Scientist: A lysine on one of the target's helices is ringed by side chains from the nanobody's CDR3 loop. The target is an outer membrane efflux protein from Rhodopirellula.

Its sequence is MVLLAMTFAFTANSDEPTEEKSALSFNTSDIGKELLDTLADSYELRFQEYRSGRSGPARLLEINRELYEQQRESVAADQRLIVAEQFLARAKEINAIAEIHLKHGTGTRMDLLDTRASQLRATIELENVAAL

The starting nanobody is QVQLQESGGGLVQAGGSLRLSCAASGSTDSIRNMGWYRQAPGKQRELVAHSFSEASPLYADSVKGRFTISRDNAKNTVYLQMNSLKPEDTAVYYCNADTLDDYLEFYDYWGQGTQVTVSS

Computed backbone of the complex, before any changes:
Amino acid sequence: MVLLAMTFAFTANSDEPTEEKSALSFNTSDIGKELLDTLADSYELRFQEYRSGRSGPARLLEINRELYEQQRESVAADQRLIVAEQFLARAKEINAIAEIHLKHGTGTRMDLLDTRASQLRATIELENVAAL
Amino acid sequence: QVQLQESGGGLVQAGGSLRLSCAASGSTDSIRNMGWYRQAPGKQRELVAHSFSEASPLYADSVKGRFTISRDNAKNTVYLQMNSLKPEDTAVYYCNADTLDDYLEFYDYWGQGTQVTVSS
Repeated sequence: MVLLAMTFAFTANSDEPTEEKSALSFNTSDIGKELLDTLADSYELRFQEYRSGRSGPARLLEINRELYEQQRESVAADQRLIVAEQFLARAKEINAIAEIHLKHGTGTRMDLLDTRASQLRATIELENVAAL
Repeated sequence: QVQLQESGGGLVQAGGSLRLSCAASGSTDSIRNMGWYRQAPGKQRELVAHSFSEASPLYADSVKGRFTISRDNAKNTVYLQMNSLKPEDTAVYYCNADTLDDYLEFYDYWGQGTQVTVSS
């Protein structure tokens, strides 16, 4: 099994690794690894579109959750807290941008409520993981 | 009511650095977000950087990696460290603060602006 450490940043094999406190190690099939890479790439591309105001948050929220779920299933138990923390951090960022979009008239109150609900759900998930 | 006062603008050569400051006074406990916008002659005002209480700062793509926003909550002050300045960074820089009420309505407060001029 090839373990692939993934964060918001590059893997250990990347030319320019990002600073991070802990690298994730994934124990999954080759297809599982490709799914993780695909979801991470999809997240980054959609995040850039969302941040610029060119798209709403709906699909980005789904990708955030899908990435989290796949990561959670793929890491050892001692890394599940880190994965849940990253999930919450992304949800917080999506909600913060929804506030800016609402302020600028490029987003809606429904978008703000959806991103806030996602952040609260990620908070609950982190609390559940921390209690294990 | 919130009042904002910018400082730190000026003339600098390309490749240089400046640090802008914005001090908030008045009803500062109501402030949710603080940030920096800029407006170059003949252009619309654009977001440069935003500081959030619960999330990492947001930056315009054109300044990412060169500018750093920081916030000192004890002083109700937001800073913009601007490194590797380019002539296209020339603009009036405005401090912004907003409040978000219980009905999800934003109220904006703006400073008077500080001129940044980057010579080639």

What surrounds that lysine?

Colleague: Numbering sequentially along each chain, it is target Lys103, met by binder Asn96, Asp98, Phe106 and Asp108. Nearby, the target offers charged Glu99, Arg109 and Arg116 alongside hydrophobic Ile100, Leu112 and Leu113. Every structure and effect here comes from prediction, not measurement. Each mutant is compared with the parent, the best design so far.

Scientist: Take F52M with E54L in CDR2. Phe52 rests on target Ala96 and Ile100, while Glu54 forms a salt bridge with target Arg116 and a hydrogen bond with Gln119. Is complex formation favoured or disfavoured?

Colleague: Strongly disfavoured in the prediction, with no reliable pose. Losing either the flat ring or the charge pair could be responsible.

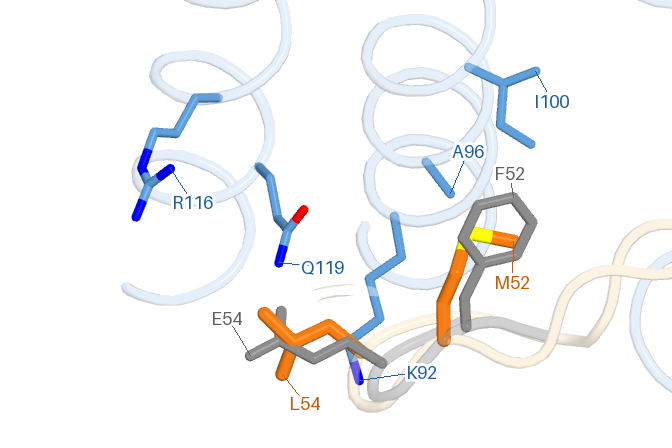
F52M and E54L near target Ala96, Ile100, Arg116 and Gln119, with old side chains gray, new ones orange and target residues blue. Dashes in these pictures mark polar contacts in a single prediction; a bond that most other predictions lack is treated as absent in the text.

Scientist: Does N33L with E105D outperform the parent? Asn33 in CDR1 hydrogen-bonds to target Glu99, and Glu105 in CDR3 pairs with target Arg109.

Colleague: No, it is predicted to underperform. Asp105 keeps the salt bridge, but Leu33 only grazes target Glu99, Ile100 and Lys103, and binder Arg32 stops packing on Glu99. The lost hydrogen bond is a plausible cause, though the shorter acid may contribute.

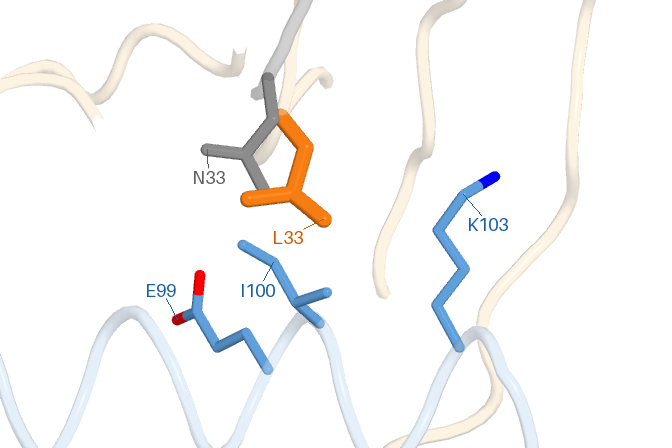
N33L beside target Glu99, Ile100 and Lys103.

Scientist: Imagine S56G in CDR2 with L100F in CDR3. Neither old residue has a lasting target contact. How would affinity compare?

Colleague: Predicted affinity is higher, so this becomes the parent. The pose shifts and Phe100 settles on target Leu112, while Gly56 makes no steady contact. The larger ring plausibly reaches hydrophobic surface that leucine misses, but the glycine could also help.

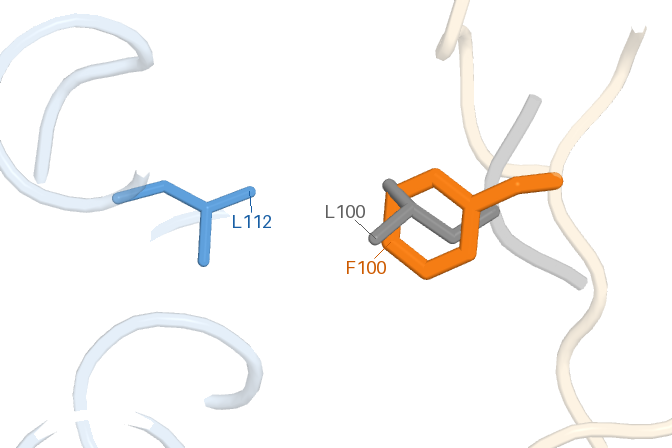
L100F by target Leu112, with the old binder laid onto the new pose.

Scientist: Predict the consequence of N33R, which replaces that hydrogen-bond partner of target Glu99.

Colleague: Probably much weaker engagement, and no dependable pose emerges. Arginine looks complementary to glutamate, but binder Arg32 already pairs with it. A second long, positive side chain may crowd a spot suited to a small polar one.

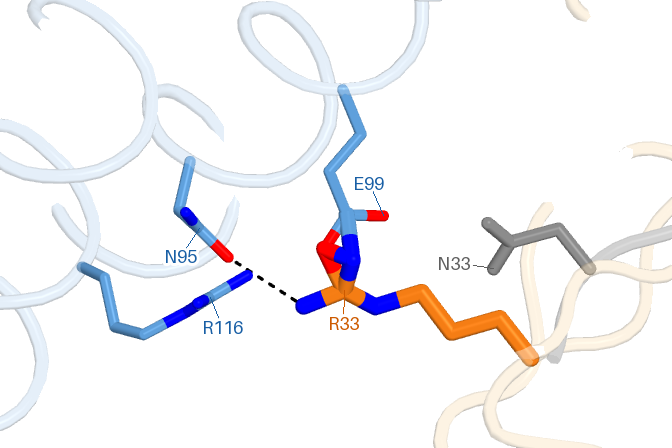
N33R near target Asn95, Glu99 and Arg116.

Scientist: Pro57 in CDR2 has no steady target contact. Does P57Q favour the complex?

Colleague: It is predicted to disfavour it. Gln57 makes a backbone hydrogen bond with target Thr11, and binder Leu58 meets target Phe8. However, binder Tyr37 loses its packing on target His104, and binder His50 its hydrogen bond to Lys103. Proline may hold the loop in a shape that serves the main site.

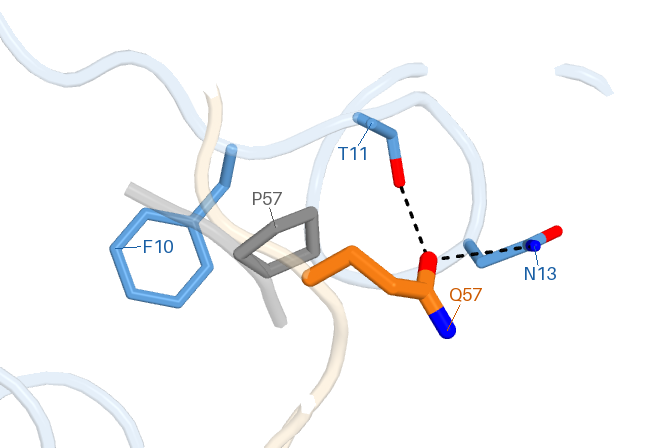
P57Q near target Phe10, Thr11 and Asn13.

Scientist: In this parent, Leu104 in CDR3 only brushes target Arg109. Does L104P do better?

Colleague: Yes, it is predicted to outperform, and it is carried forward. Pro104 lies against target Arg109, Leu112 and Leu113. Its neighbour Tyr103 gains hydrogen bonds to target Asn95 and Glu99 and packs on Leu112. Proline's restricted backbone probably shapes the loop so that the tyrosine can reach them.

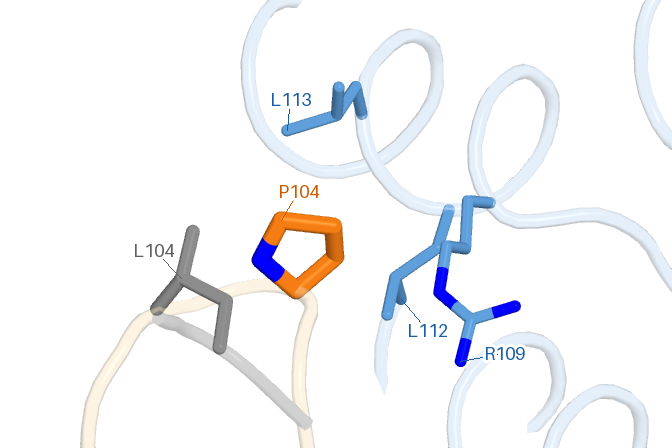
L104P against target Arg109, Leu112 and Leu113.

Scientist: Suppose the only difference is D98S, at the CDR3 aspartate that forms a salt bridge with target Lys103. What happens to affinity?

Colleague: It is predicted to fall. Ser98 still hydrogen-bonds to the lysine, but binder Tyr103 loses its bond to target Glu99. A neutral hydroxyl seems a poor substitute for a negative charge here.

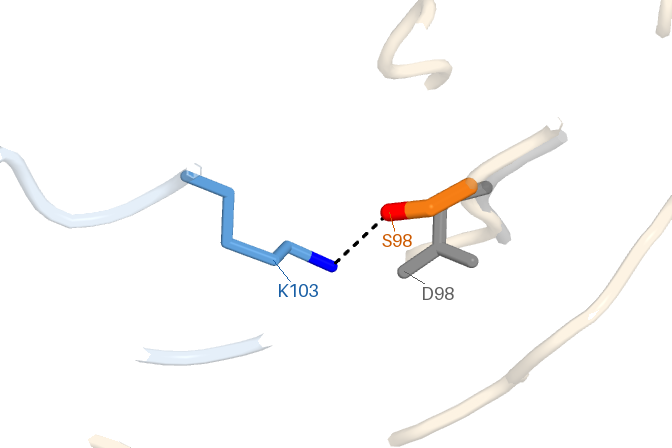
D98S beside target Lys103.

Scientist: What do you expect from E54Y with Y103L? Glu54 holds target Arg116 and Gln119, while Tyr103 bonds to target Asn95 and Glu99 and lies on Leu112 and Arg116.

Colleague: Probably far weaker engagement. In a shifted pose, Tyr54 reaches target Asn95, Ala96, Glu99 and Gln119, but Leu103 scarcely meets Arg116, and binder Pro104 leaves Leu112. The new contacts apparently cannot replace the salt bridge and the original tyrosine, whose separate costs are unknown.

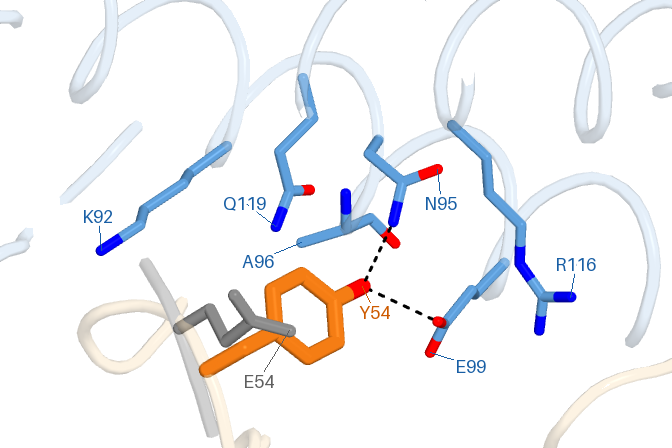
E54Y among target Asn95, Ala96, Glu99, Arg116 and Gln119.

Scientist: Arg32 in CDR1 packs and pairs with target Glu99, but also sits near the like charge of target Arg116. Is formation favoured by R32W?

Colleague: It is heavily disfavoured in the model, which finds no convincing pose. Tryptophan removes the repulsion but also the salt bridge, and its bulk may fit poorly among these polar residues.

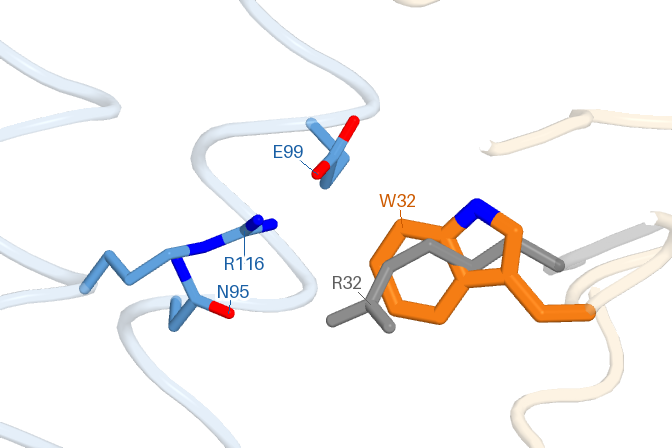
R32W near target Asn95, Glu99 and Arg116.

Scientist: His50 in CDR2 rests on target Ile100 and hydrogen-bonds to Lys103. Does H50F beat the parent?

Colleague: Yes, it is predicted to, and it becomes the new parent. Phe50 gives up the hydrogen bond but stays on Ile100, where the binder's framework Leu47 now joins it. Hydrophobic cover for the isoleucine seems worth more than another polar partner for the lysine.

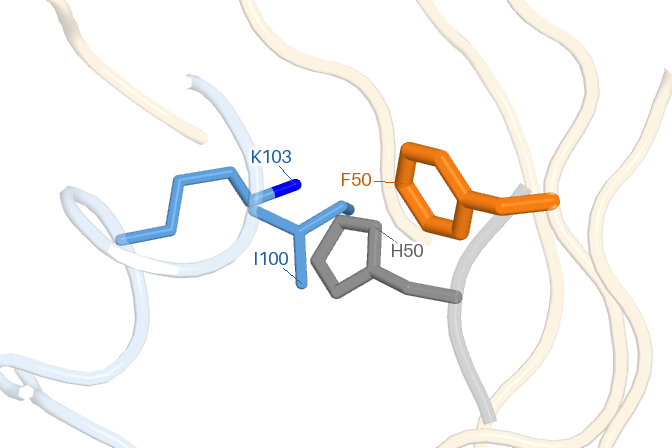
H50F beside target Ile100 and Lys103.

Scientist: Picture P104Y, replacing the proline that lies on target Arg109, Leu112 and Leu113. How would affinity compare?

Colleague: Lower, by prediction. Tyr104 packs on both leucines and on target Arg116, to which it also hydrogen-bonds. Yet binder Tyr103 loses its hold on target Asn95, Glu99 and Leu112. The gain at one position appears to be outweighed next door.

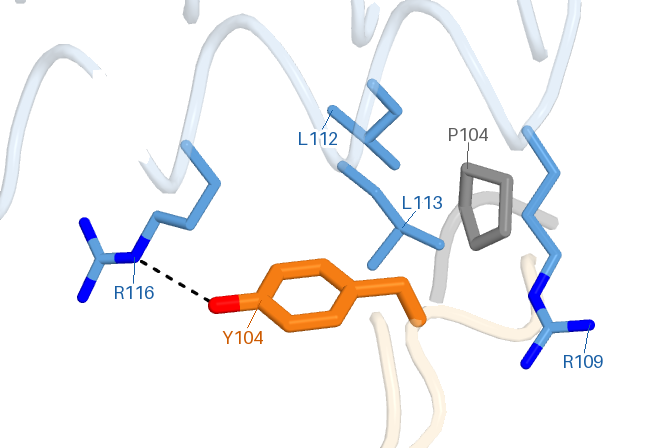
P104Y near target Arg109, Leu112, Leu113 and Arg116.

Scientist: And what follows from P104N, a smaller replacement for the same proline?

Colleague: Probably weaker engagement. Asn104 touches both target leucines, and binder Tyr103 gains a backbone hydrogen bond to target Arg109 but loses the same contacts as before. That points to proline's backbone constraint more than to side-chain size.

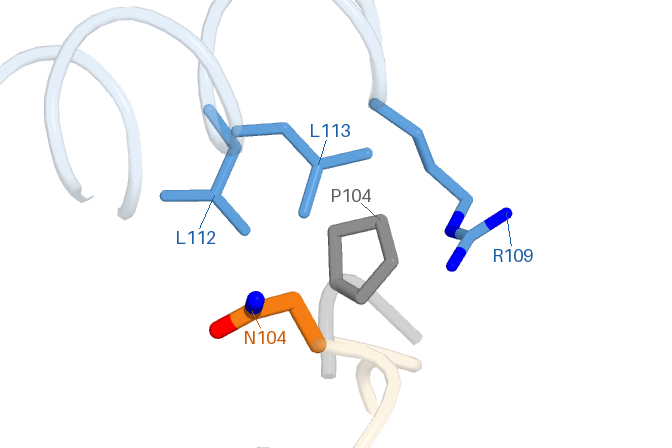
P104N near target Arg109, Leu112 and Leu113.

Scientist: Consider R32N with F50H. Arg32 pairs with target Glu99, and Phe50 covers target Ile100. Favoured or disfavoured?

Colleague: Strongly disfavoured, as modelled. The pose moves, and Asn32 offers Glu99 a hydrogen bond in place of the salt bridge. His50 regains target Lys103, but binder Leu47 leaves Ile100. Histidine has already fared worse here, and losing the charge pair plausibly adds to the cost.

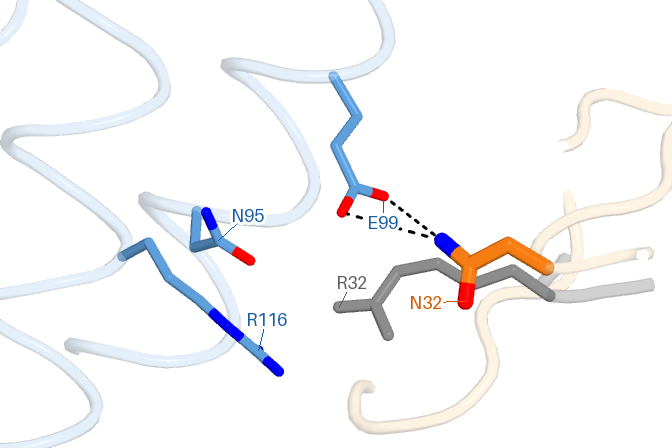
R32N near target Asn95, Glu99 and Arg116.

Scientist: Does R32N with P104F outperform the parent? That replaces the arginine on target Glu99 and the proline on target Arg109, Leu112 and Leu113.

Colleague: No, it is predicted to underperform. The pose shifts, with Asn32 hardly reaching Glu99 and Phe104 lying on both leucines and target Arg116. Binder Tyr103 again loses Asn95, Glu99 and Leu112. This fits the other proline replacements, although either mutation could account for the decline.

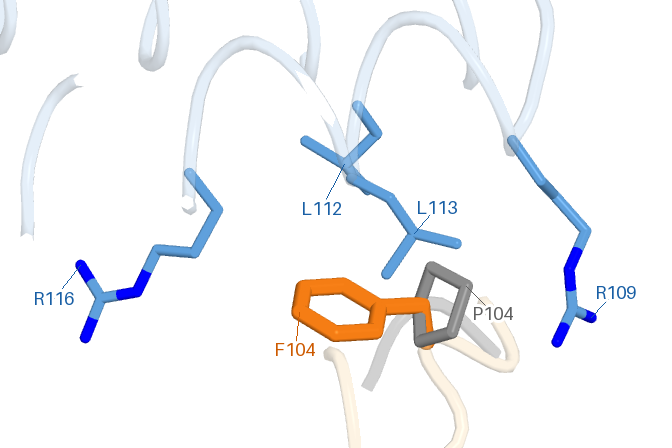
P104F near target Arg109, Leu112, Leu113 and Arg116.

Scientist: Imagine only F106V. Phe106 in CDR3 sits against target Leu102 and Lys103. Where does affinity go?

Colleague: Predicted affinity is roughly unchanged, and the parent stays. Val106 keeps both contacts, so a smaller hydrophobic group seems sufficient.

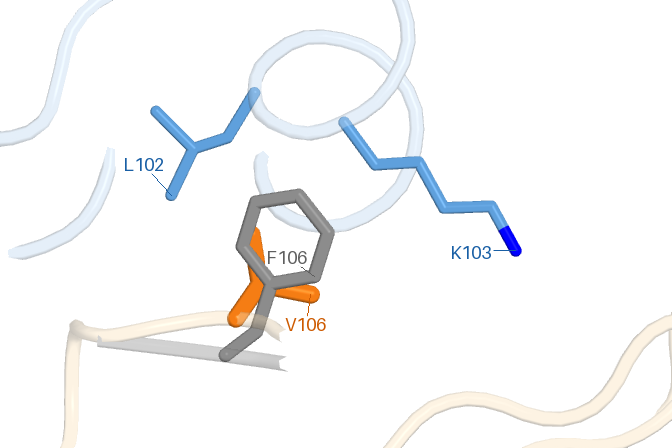
F106V against target Leu102 and Lys103.

Scientist: Predict the effect of F106R on that same contact with target Leu102 and Lys103.

Colleague: Probably weaker engagement. Arg106 finds no lasting partner and the pose shifts. Binder Tyr37 and Phe50 now touch Lys103, but binder Tyr103 loses target Asn95, Glu99 and Leu112. A positive charge is likely unwelcome beside a leucine and a lysine.

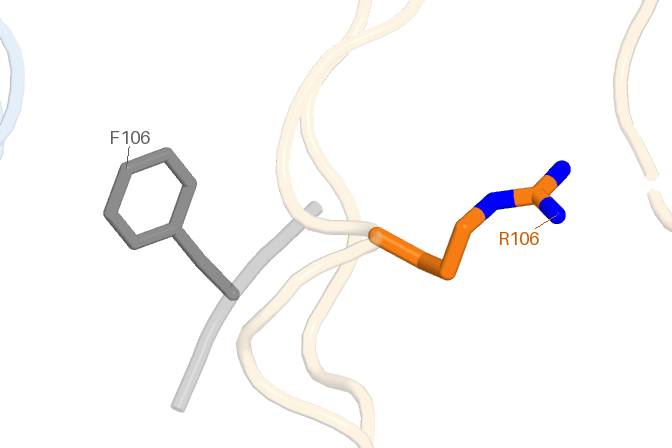
F106R, with the old binder laid onto the new pose and no target residue close enough to draw.

Scientist: Tyr59 in CDR2 has no steady target contact in this parent. Is complex formation favoured by Y59L?

Colleague: Predicted formation is essentially unaffected, so the parent is kept. Leu59 makes no steady contact either, which suggests this side chain contributes little.

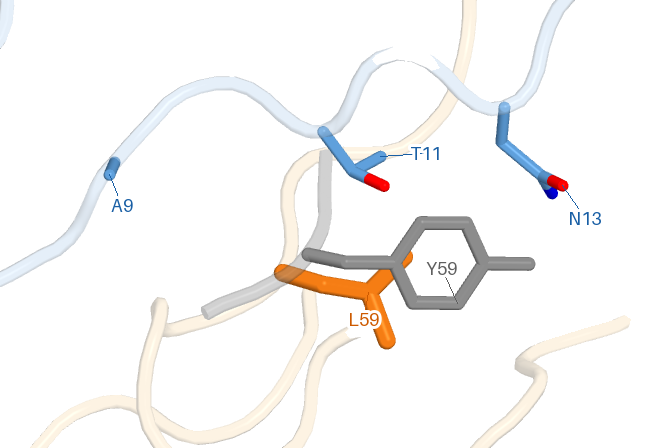
Y59L near target Ala9, Thr11 and Asn13.

Scientist: Which design is best overall?

Colleague: The one carrying H50F, S56G, L100F and L104P. It is predicted to bind far better than the start, with a confidently modelled interface.

Its sequence is QVQLQESGGGLVQAGGSLRLSCAASGSTDSIRNMGWYRQAPGKQRELVAFSFSEAGPLYADSVKGRFTISRDNAKNTVYLQMNSLKPEDTAVYYCNADTFDDYPEFYDYWGQGTQVTVSS

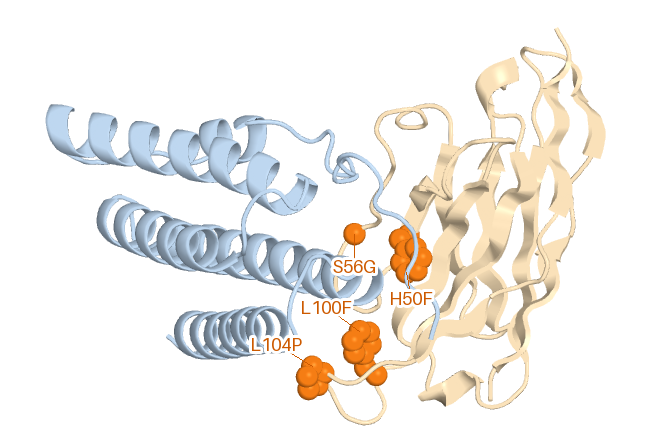
The final complex, with the target pale blue, the binder pale orange and side chains that differ from the start as orange spheres.

Scientist: So what does this target want from a binder?

Colleague: The predictions favour hydrophobic cover framed by matched charges. Binder Leu47, Phe50 and Phe52 cover target Ile100, while binder Phe100 and Pro104 lie on Leu112. Proline at 104 also appears to place Tyr103 against target Asn95 and Glu99. Position 106 suits a hydrophobic side chain, either phenylalanine or valine.

Among the polar contacts, they favour binder Arg32 and a small Asn33 facing target Glu99, and binder Asp98 facing Lys103. The best design also retains Glu54 for target Arg116 and Glu105 for Arg109, though neither is tested alone.

The predictions argue against bulky replacements at binder positions 32 and 33, a positive charge at 106, and trading salt bridges for neutral contacts. They also disfavour replacing Pro57 or Pro104, where new contacts come at the expense of existing ones.